# Tuning a helical minibinder against a galactosyltransferase-related protein

The target was a galactosyltransferase-related protein from Bacillales, possibly a single domain of it. The binding site consisted mainly of a helix and the loop leading into it.

Target sequence: MFENVSIIIPFQNDYGPRLDAYLWVKKFFQTTMPNAELIVGTTNGGRFNKAKAVNLAAKEATRDILLIVDADTVFDPNIILESIKLLRDAAWVIPFTEVYDLPIEITERVLRNKPGWPLNVKLEECQKVNWMYDGFAGKVNLIPKRNFEKVGGFDERFVGWGGEDDAFAWSVNTLCGKYVNYDAKVFHFWHPPAFNPDSSGNDALVARYMFANGNKEEMLKIIRER

Starting binder, 86 residues: SREDEYMERVEKIYEEVENGLTPEEAEEKLEEVKELRKEIKEHKSDDLEKLEKLKKRFFDVALTFFISLYQNGNLNAPELAEEVLR

Here is the predicted structure of the unmutated complex.
């Protein structure tokens, strides 16, 4: 199972809670998806650049399907088996419809347990995210490598927090085809809030992608500027 | 708090956009969005979590406004959005 999958985990070491969650998540995928290729993308120094981390890891990926997953997110691996079936008729898959945040105490409990599925949690111990929107592609997505390459991956001009996932989603939807969802839950470990004192550069760039969404000519102009 | 006051202004803009704006109201709203962007961008806060939530919500509401402008025939909306959100 999963022999055709490369797992991409973008990660920046904080020498603290994010590192703890990442080590658990890495072991989780090694245990539950042992035949998948696992590649961790990192950047050195400065603010975290998820886009560059993903692109660096994707260059090393050798499998036909990329599973791009945040370093603090886990789920039932069967979701990916079902989502691979959806790729027959879809350009890419967002393999969830619901996100559940684990509070700090519940995160600490899970991290003390052996990495694996199912998690030692109940849904009532988690907080269902209430800001979800159609096409939200953060946390986890599943995309054929050829479609990832067709859009040139993530736009590395996004630095720090915000915008890169939306820009990626709009570029893929426009140039390759619209995502489909698989109706499932994903679980997000607690971490300290991110500090982002100025995101104005990212805001303007993501707005360009939003207006280009659905317009191949305009989307290609933005991508060619990279 | 100051963040709560800003958030109230942001939410009022959202409601007005969702209810529909006349062309004259949309011009007035554009100036309001520009000023609020400047105020929020320059705002210093001891509560970084509230500030982050405010910036995220303002961004979503501003985009909703610019999409509304575009859908109602203002073909300059993409350039306006890029300039205001710069």
């Amino acid at each position: 199972m999963f022999e055709n999958v490369s797992i991409i985990i973008p990660f920046q070491n904080d020498y603290g809670p994010r590192l703890d969650a990442y080590l658990w998540v890495k072991k989780f995928f090694q245990t539950t998806m042992p035949n998948a290729e696992l590649i961790v993308g990192t950047t050195n120094g400065g603010r975290f650049n998820k886009a560059k981390a993903v692109n660096l890891a994707a260059k090393e990926a050798t499998r036909d399907i990329l599973l791009i997953v945040d370093a603090d997110t886990v789920f039932d691996p069967n979701i990916i088996l079902e989502s691979i079936k959806l790729l027959r008729d879809a350009a890419w898959v967002i393999p969830f419809t619901e996100v559940y945040d684990l509070p700090i105490e519940i995160t600490e409990r899970v991290l003390r347990n052996k990495p694996g599925w199912p998690l030692n949690v109940k849904l009532e111990e988690c907080q269902k995210v209430n800001w979800m929107y159609d096409g939200f592609a953060g946390k986890v997505n599943l995309i054929p490598k050829r479609n990832f390459e067709k859009v040139g991956g993530f736009d590395e001009r996004f630095v720090g927090w915000g915008g890169e996932d939306d820009a990626f989603a709009w570029s893929v939807n426009t140039l390759c085809g619209k995502y489909v969802n698989y109706d499932a839950k994903v679980f997000h470990f607690w971490h300290p809030p991110a500090f982002n004192p100025d995101s104005s550069g990212n805001d303007a760039l993501v707005a360009r992608y939003m207006f280009a969404n659905g317009n191949k000519e305009e989307m290609l102009k933005i991508i060619r500027e990279r | 708090s100051r963040e709560d006051e800003y958030m109230e202004r942001v939410e009022k803009i959202y409601e007005e956009v969702e209810n529909g704006l006349t062309p004259e109201e949309a011009e007035e709203k554009l100036e309001e969005v520009k000023e609020l962007r400047k105020e929020i961008k320059e705002h210093k806060s001891d509560d970084l979590e509230k500030l982050e939530k405010l910036k995220k919500r303002f961004f979503d509401v501003a985009l909703t406004f610019f999409i509304s402008l575009y859908q109602n025939g203002n073909l300059n909306a993409p350039e306006l959005a890029e300039e205001v959100l710069r």

The target's loop ran through Phe195 and Pro197, and its helix presented charged Asp203 and Arg208 alongside nonpolar Val206, Ala207, Met210 and Phe211. The binder faced this surface with helices 2, 3 and 4. Each step made one edit to the parent, meaning the best design up to that point, and was ranked against it. All structures and binding effects were computed, not measured.

## Step 1: p.Phe66Tyr

What happened to predicted binding with p.Phe66Tyr was that it went down. Binder Phe66, in helix 3, had rested against target Phe211, while the tyrosine variant could not be placed reliably. The added hydroxyl may have been a poor match for a nonpolar contact. Phe66 stayed.

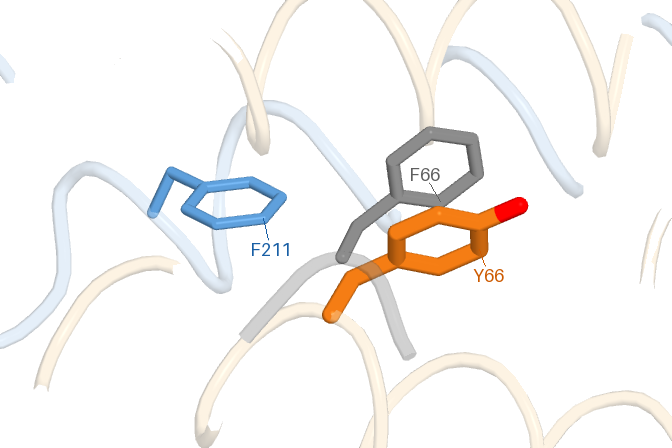
The p.Phe66Tyr edit beside target Phe211, with the old side chain in gray, the new one in orange and the target in blue. Dashes in these pictures mark polar contacts in a single prediction; the text goes by what most predictions agree on, which may be fewer bonds.

## Step 2: p.Arg86Val

The p.Arg86Val mutant showed diminished binding in the prediction. Arg86, at the binder's C-terminus, had only brushed target Ser200 and Ala204, yet the valine variant had no dependable binding geometry. Such light contacts did not explain the loss. The parent was kept.

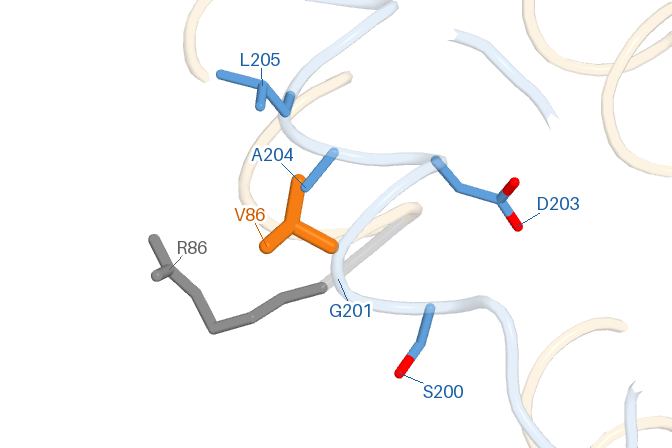
The p.Arg86Val variant laid onto the parent's pose, near target Ser200, Asp203 and Ala204.

## Step 3: p.Phe59His

If tested, p.Phe59His would be expected to come out behind the parent. Binder Phe59, in helix 3, had lain against target Asp203 and Val206, and with histidine the arrangement of the complex became uncertain. A more polar ring was probably a poorer partner for the valine's methyl groups. The edit was dropped.

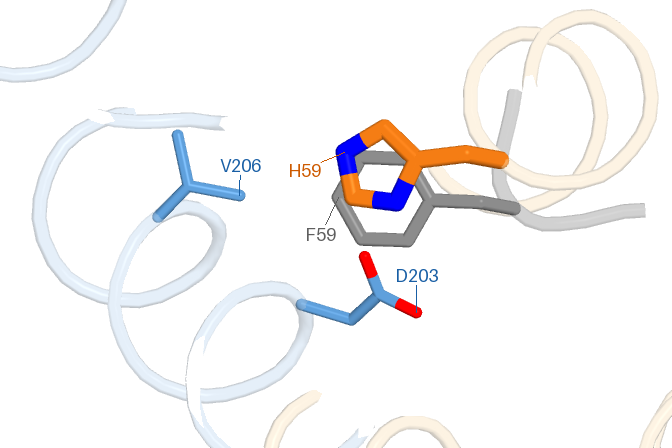
The p.Phe59His edit with target Asp203 and Val206.

## Step 4: p.Arg37Lys

Applied to the parent, p.Arg37Lys disfavored modelled binding. Arg37 had reached from binder helix 2 to form a salt bridge with target Asp203, whereas the lysine variant found no convincing placement. Lysine kept the charge, so arginine's longer reach or its flat hydrogen-bonding group may have mattered. Arg37 remained.

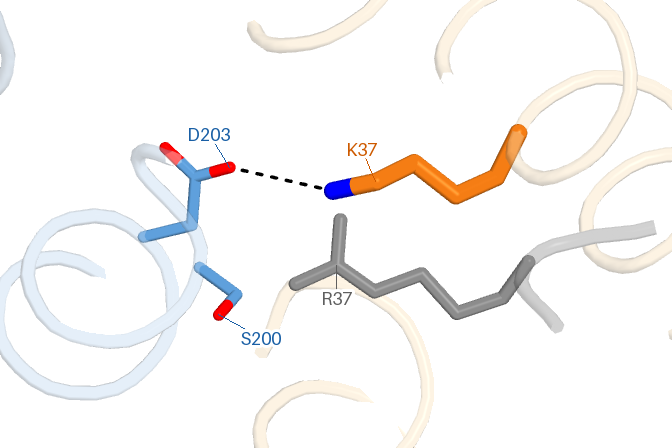
The p.Arg37Lys edit with target Ser200 and Asp203.

## Step 5: p.Ile67Val

With p.Ile67Val, the binder's predicted affinity for the target rose. This helix 3 position sat against target Met210 both before and after losing a carbon, and binder Arg37 added close packing to its salt bridge with target Asp203. The smaller side chain may have let the helices settle more comfortably. This variant became the parent.

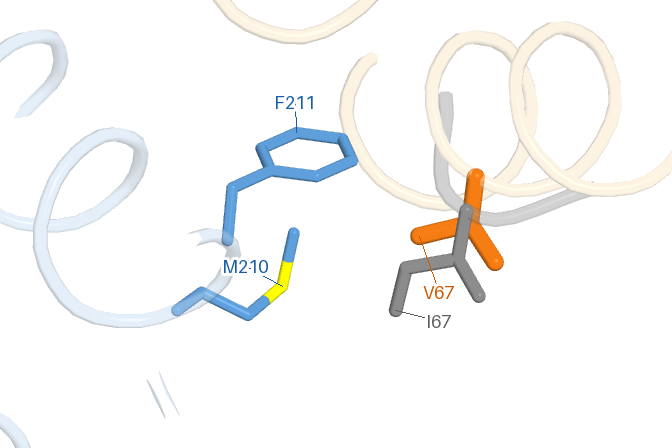
The p.Ile67Val edit with target Met210 and Phe211.

## Step 6: p.Phe59Leu

The p.Phe59Leu edit made computed binding much stronger. Binder Phe59 had contacted target Asp203 and Val206, while leucine kept only Asp203, so the contacts alone did not account for the gain. Possibly leucine supplied a nonpolar surface that fitted between the helices more easily than a rigid ring. Leu59 was carried forward with Val67.

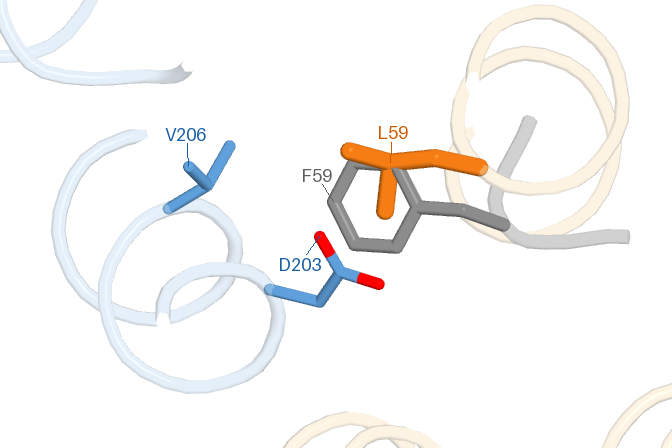
The p.Phe59Leu edit with target Asp203 and Val206.

## Step 7: p.Ala77Leu

What p.Ala77Leu did to predicted binding was send it sharply down. In this parent, Ala77 of binder helix 4 just grazed target Phe211, and the leucine variant gave no trustworthy complex. A light contact need not mean spare room, and the larger side chain may have crowded its neighbors. Alanine was retained.

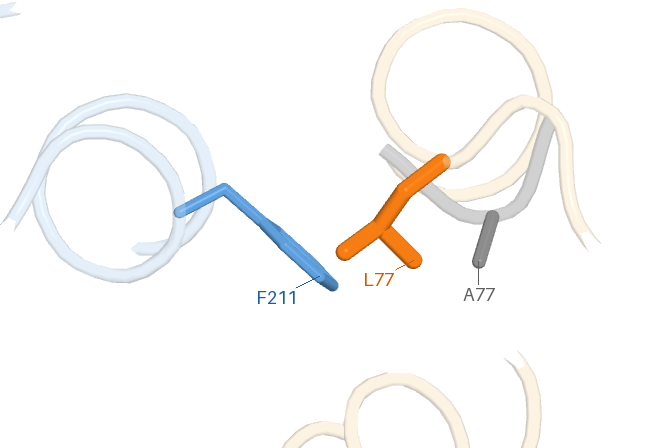
The p.Ala77Leu variant laid onto the parent's pose, beside target Phe211.

## Step 8: p.Glu82Asp

For the p.Glu82Asp mutant, modelled binding was greatly diminished. Binder Glu82, in helix 4, had lain along target Arg208 and formed a salt bridge with it, but aspartate merely skimmed target Ala204. With the same charge and one methylene fewer, it apparently fell short of the arginine.

Elsewhere, binder Leu48 and Ala77 gained packing against target Pro193 and Phe211, respectively, while binder Arg37 and Val67 lost theirs against Asp203 and Phe211. Glu82 stayed.

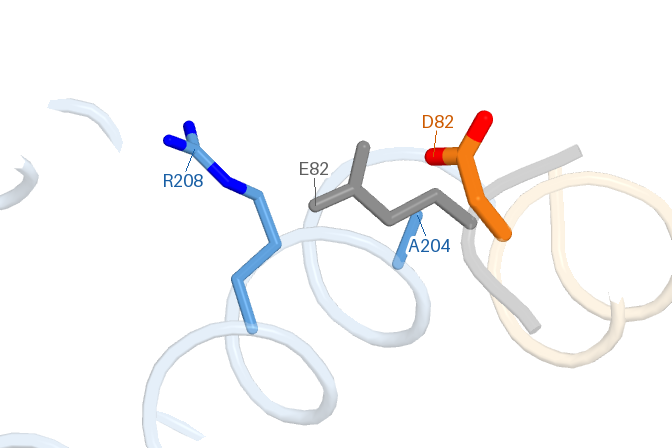
The p.Glu82Asp edit with target Ala204 and Arg208.

## Step 9: p.Lys41Arg

In a test, p.Lys41Arg would be expected to finish about level with the parent. Lys41, in binder helix 2, had made glancing contact with target Ser200, and arginine turned this into a hydrogen bond. Such bonds compete with water, which may be why it brought no clear benefit. The parent kept its lysine.

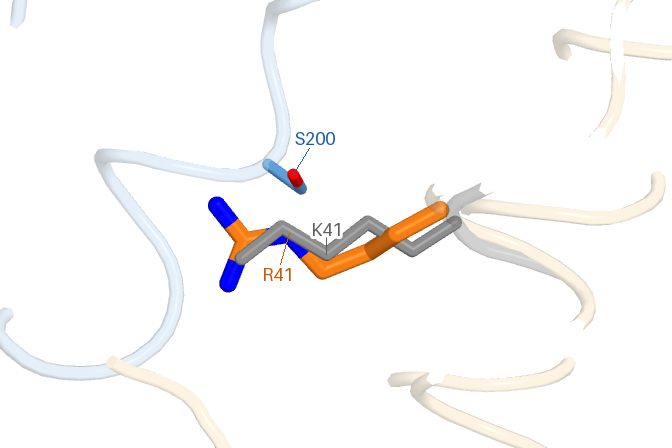
The p.Lys41Arg edit with target Ser200.

## Step 10: p.Arg37Ala

Introduced into the parent, p.Arg37Ala strongly disfavored predicted binding. Alanine could supply neither the salt bridge nor the packing that binder Arg37 had made with target Asp203, and the binder's position became doubtful. This suggested that the aspartate needed a polar partner within reach. The edit was set aside.

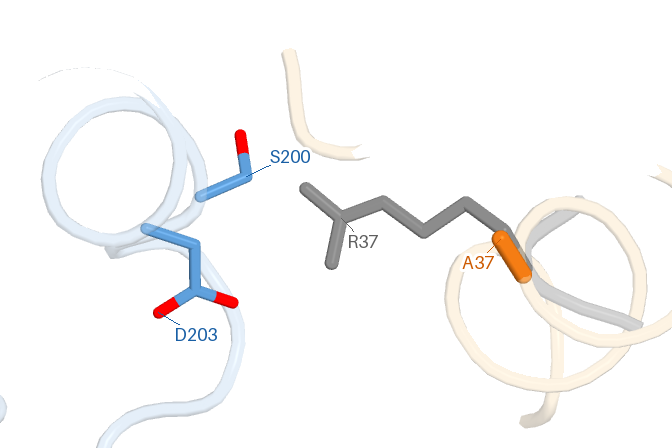
The p.Arg37Ala edit with target Ser200 and Asp203.

## Step 11: p.Val67Met

With p.Val67Met, computed affinity rose. Binder Val67 by now touched both Met210 and Phe211 of the target. Methionine kept those partners, and binder Leu59 picked up target Val206. Since isoleucine had ranked below valine, size alone was an unlikely explanation; a flexible, unbranched chain may have followed this surface better than either beta-branched residue. Met67 joined Leu59 in the new parent.

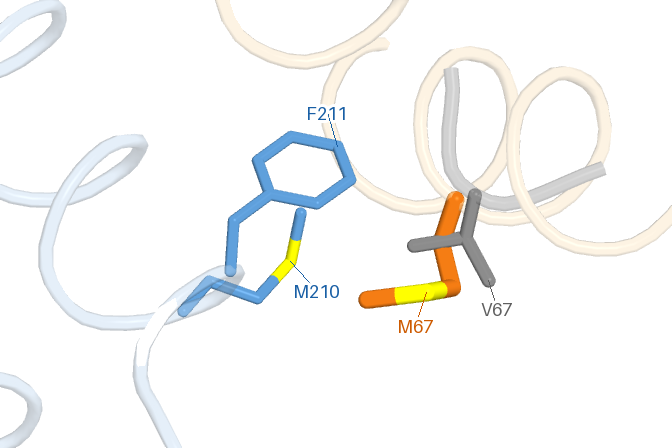
The p.Val67Met edit with target Met210 and Phe211.

## Step 12: p.Leu59Asp

The p.Leu59Asp edit made predicted binding far weaker. Binder Leu59 had nestled against target Asp203 and Val206, and no reliable complex emerged with aspartate. The likely cost was twofold: the valine lost a nonpolar partner, and a negative charge arrived next to the target's own carboxylate. Leu59 remained.

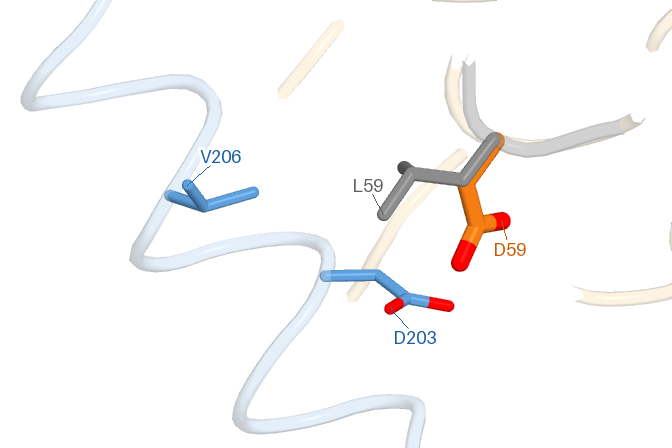
The p.Leu59Asp variant laid onto the parent's pose, with target Asp203 and Val206.

## Step 13: p.Arg37His

What happened to modelled binding with p.Arg37His was that it stayed roughly put. Binder Arg37's salt bridge and packing with target Asp203 gave way to a hydrogen bond from histidine to the same residue. Alongside lysine and alanine, both tried in earlier parents, this suggested that a well-placed hydrogen bond mattered more than charge. With no clear gain, Arg37 was kept.

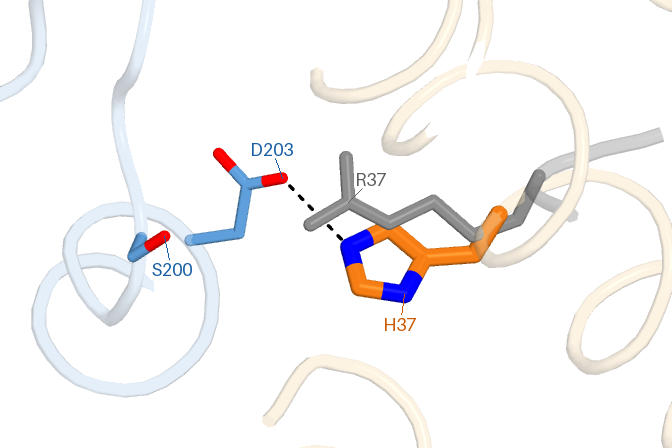
The p.Arg37His edit with target Ser200 and Asp203.

## Step 14: p.Pro78Trp

The p.Pro78Trp mutant had severely diminished binding in the prediction. Proline and tryptophan both met target Phe211 from binder helix 4, and binder Glu52 even gained a hydrogen bond to target Trp161. The contacts therefore left the loss unexplained, although proline's compactness or its constrained backbone may have been important. Pro78 stayed.

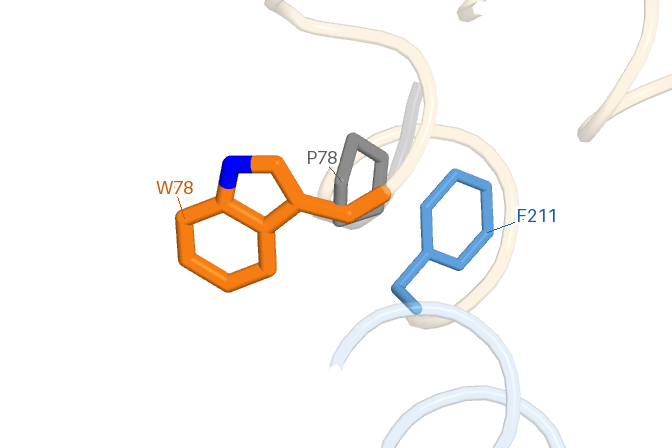
The p.Pro78Trp edit with target Phe211.

## Step 15: p.Leu59Tyr

If tested, p.Leu59Tyr would be expected to trail the parent. The binder's tyrosine kept leucine's contact with target Val206 and formed a hydrogen bond to target Asp166, but gave up the packing against Asp203. The new bond apparently did not make up for leucine's fit, consistent with phenylalanine also ranking below leucine. The edit was not kept.

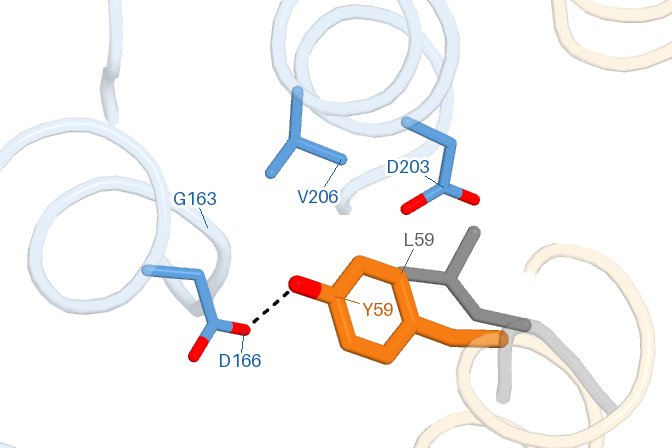
The p.Leu59Tyr edit with target Gly163, Asp166, Asp203 and Val206.

## Step 16: p.Ala77Lys

Applied to the parent, p.Ala77Lys heavily disfavored computed binding. Binder Ala77 had by now settled against target Phe211, whereas lysine made no lasting contact with the target. Binder Leu75 came against Phe211 instead, and binder Glu82 against target Ala204, hinting at a shifted interface. As with leucine at position 77, bulk was a plausible problem, perhaps compounded here by charge. The parent stood.

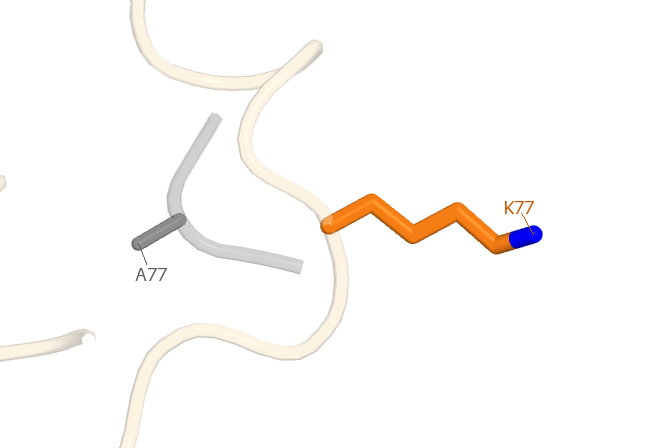
The p.Ala77Lys edit with the parent laid onto the new pose and no target residue near enough to draw.

## What this target wants from a binder

The best design came from step 11 and differed from the start by p.Phe59Leu and p.Ile67Met. It ranked far above the starting design, and its interface was predicted with confidence.

Final binder: SREDEYMERVEKIYEEVENGLTPEEAEEKLEEVKELRKEIKEHKSDDLEKLEKLKKRFLDVALTFFMSLYQNGNLNAPELAEEVLR

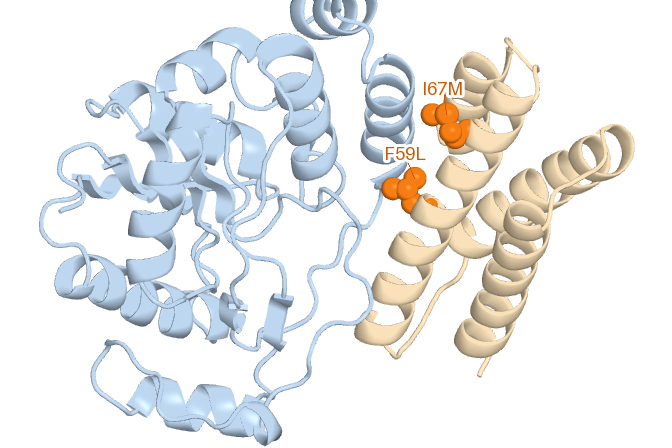
The whole final complex, with the target in pale blue, the binder in pale orange and the changed side chains, Leu59 and Met67, as orange spheres.

The predictions favored a closely fitted nonpolar face along the target helix. Binder Phe66, Met67, Tyr70, Ala77 and Pro78 gathered around target Phe211, while binder Leu63 covered target Ala207 and shared Met210 with Met67. Of the residues tried, flexible methionine did best at binder position 67, and leucine did best at 59, against target Asp203 and Val206. Binder Leu48 lay on target Pro193 and Phe195, and binder Leu85 on Asp203 and Ala204, though like Leu63 and Tyr70 they were never varied.

For polar contacts, the predictions favored suitable reach and geometry: glutamate at binder position 82 for target Arg208, and arginine or histidine at 37 for target Asp203. They also preferred arginine to valine at binder position 86, for unclear reasons.

On the binder, the predictions argued against bulk at 77 or 78, a ring or negative charge at 59, an added hydroxyl at 66, lysine or alanine at 37, and a shorter acid at 82.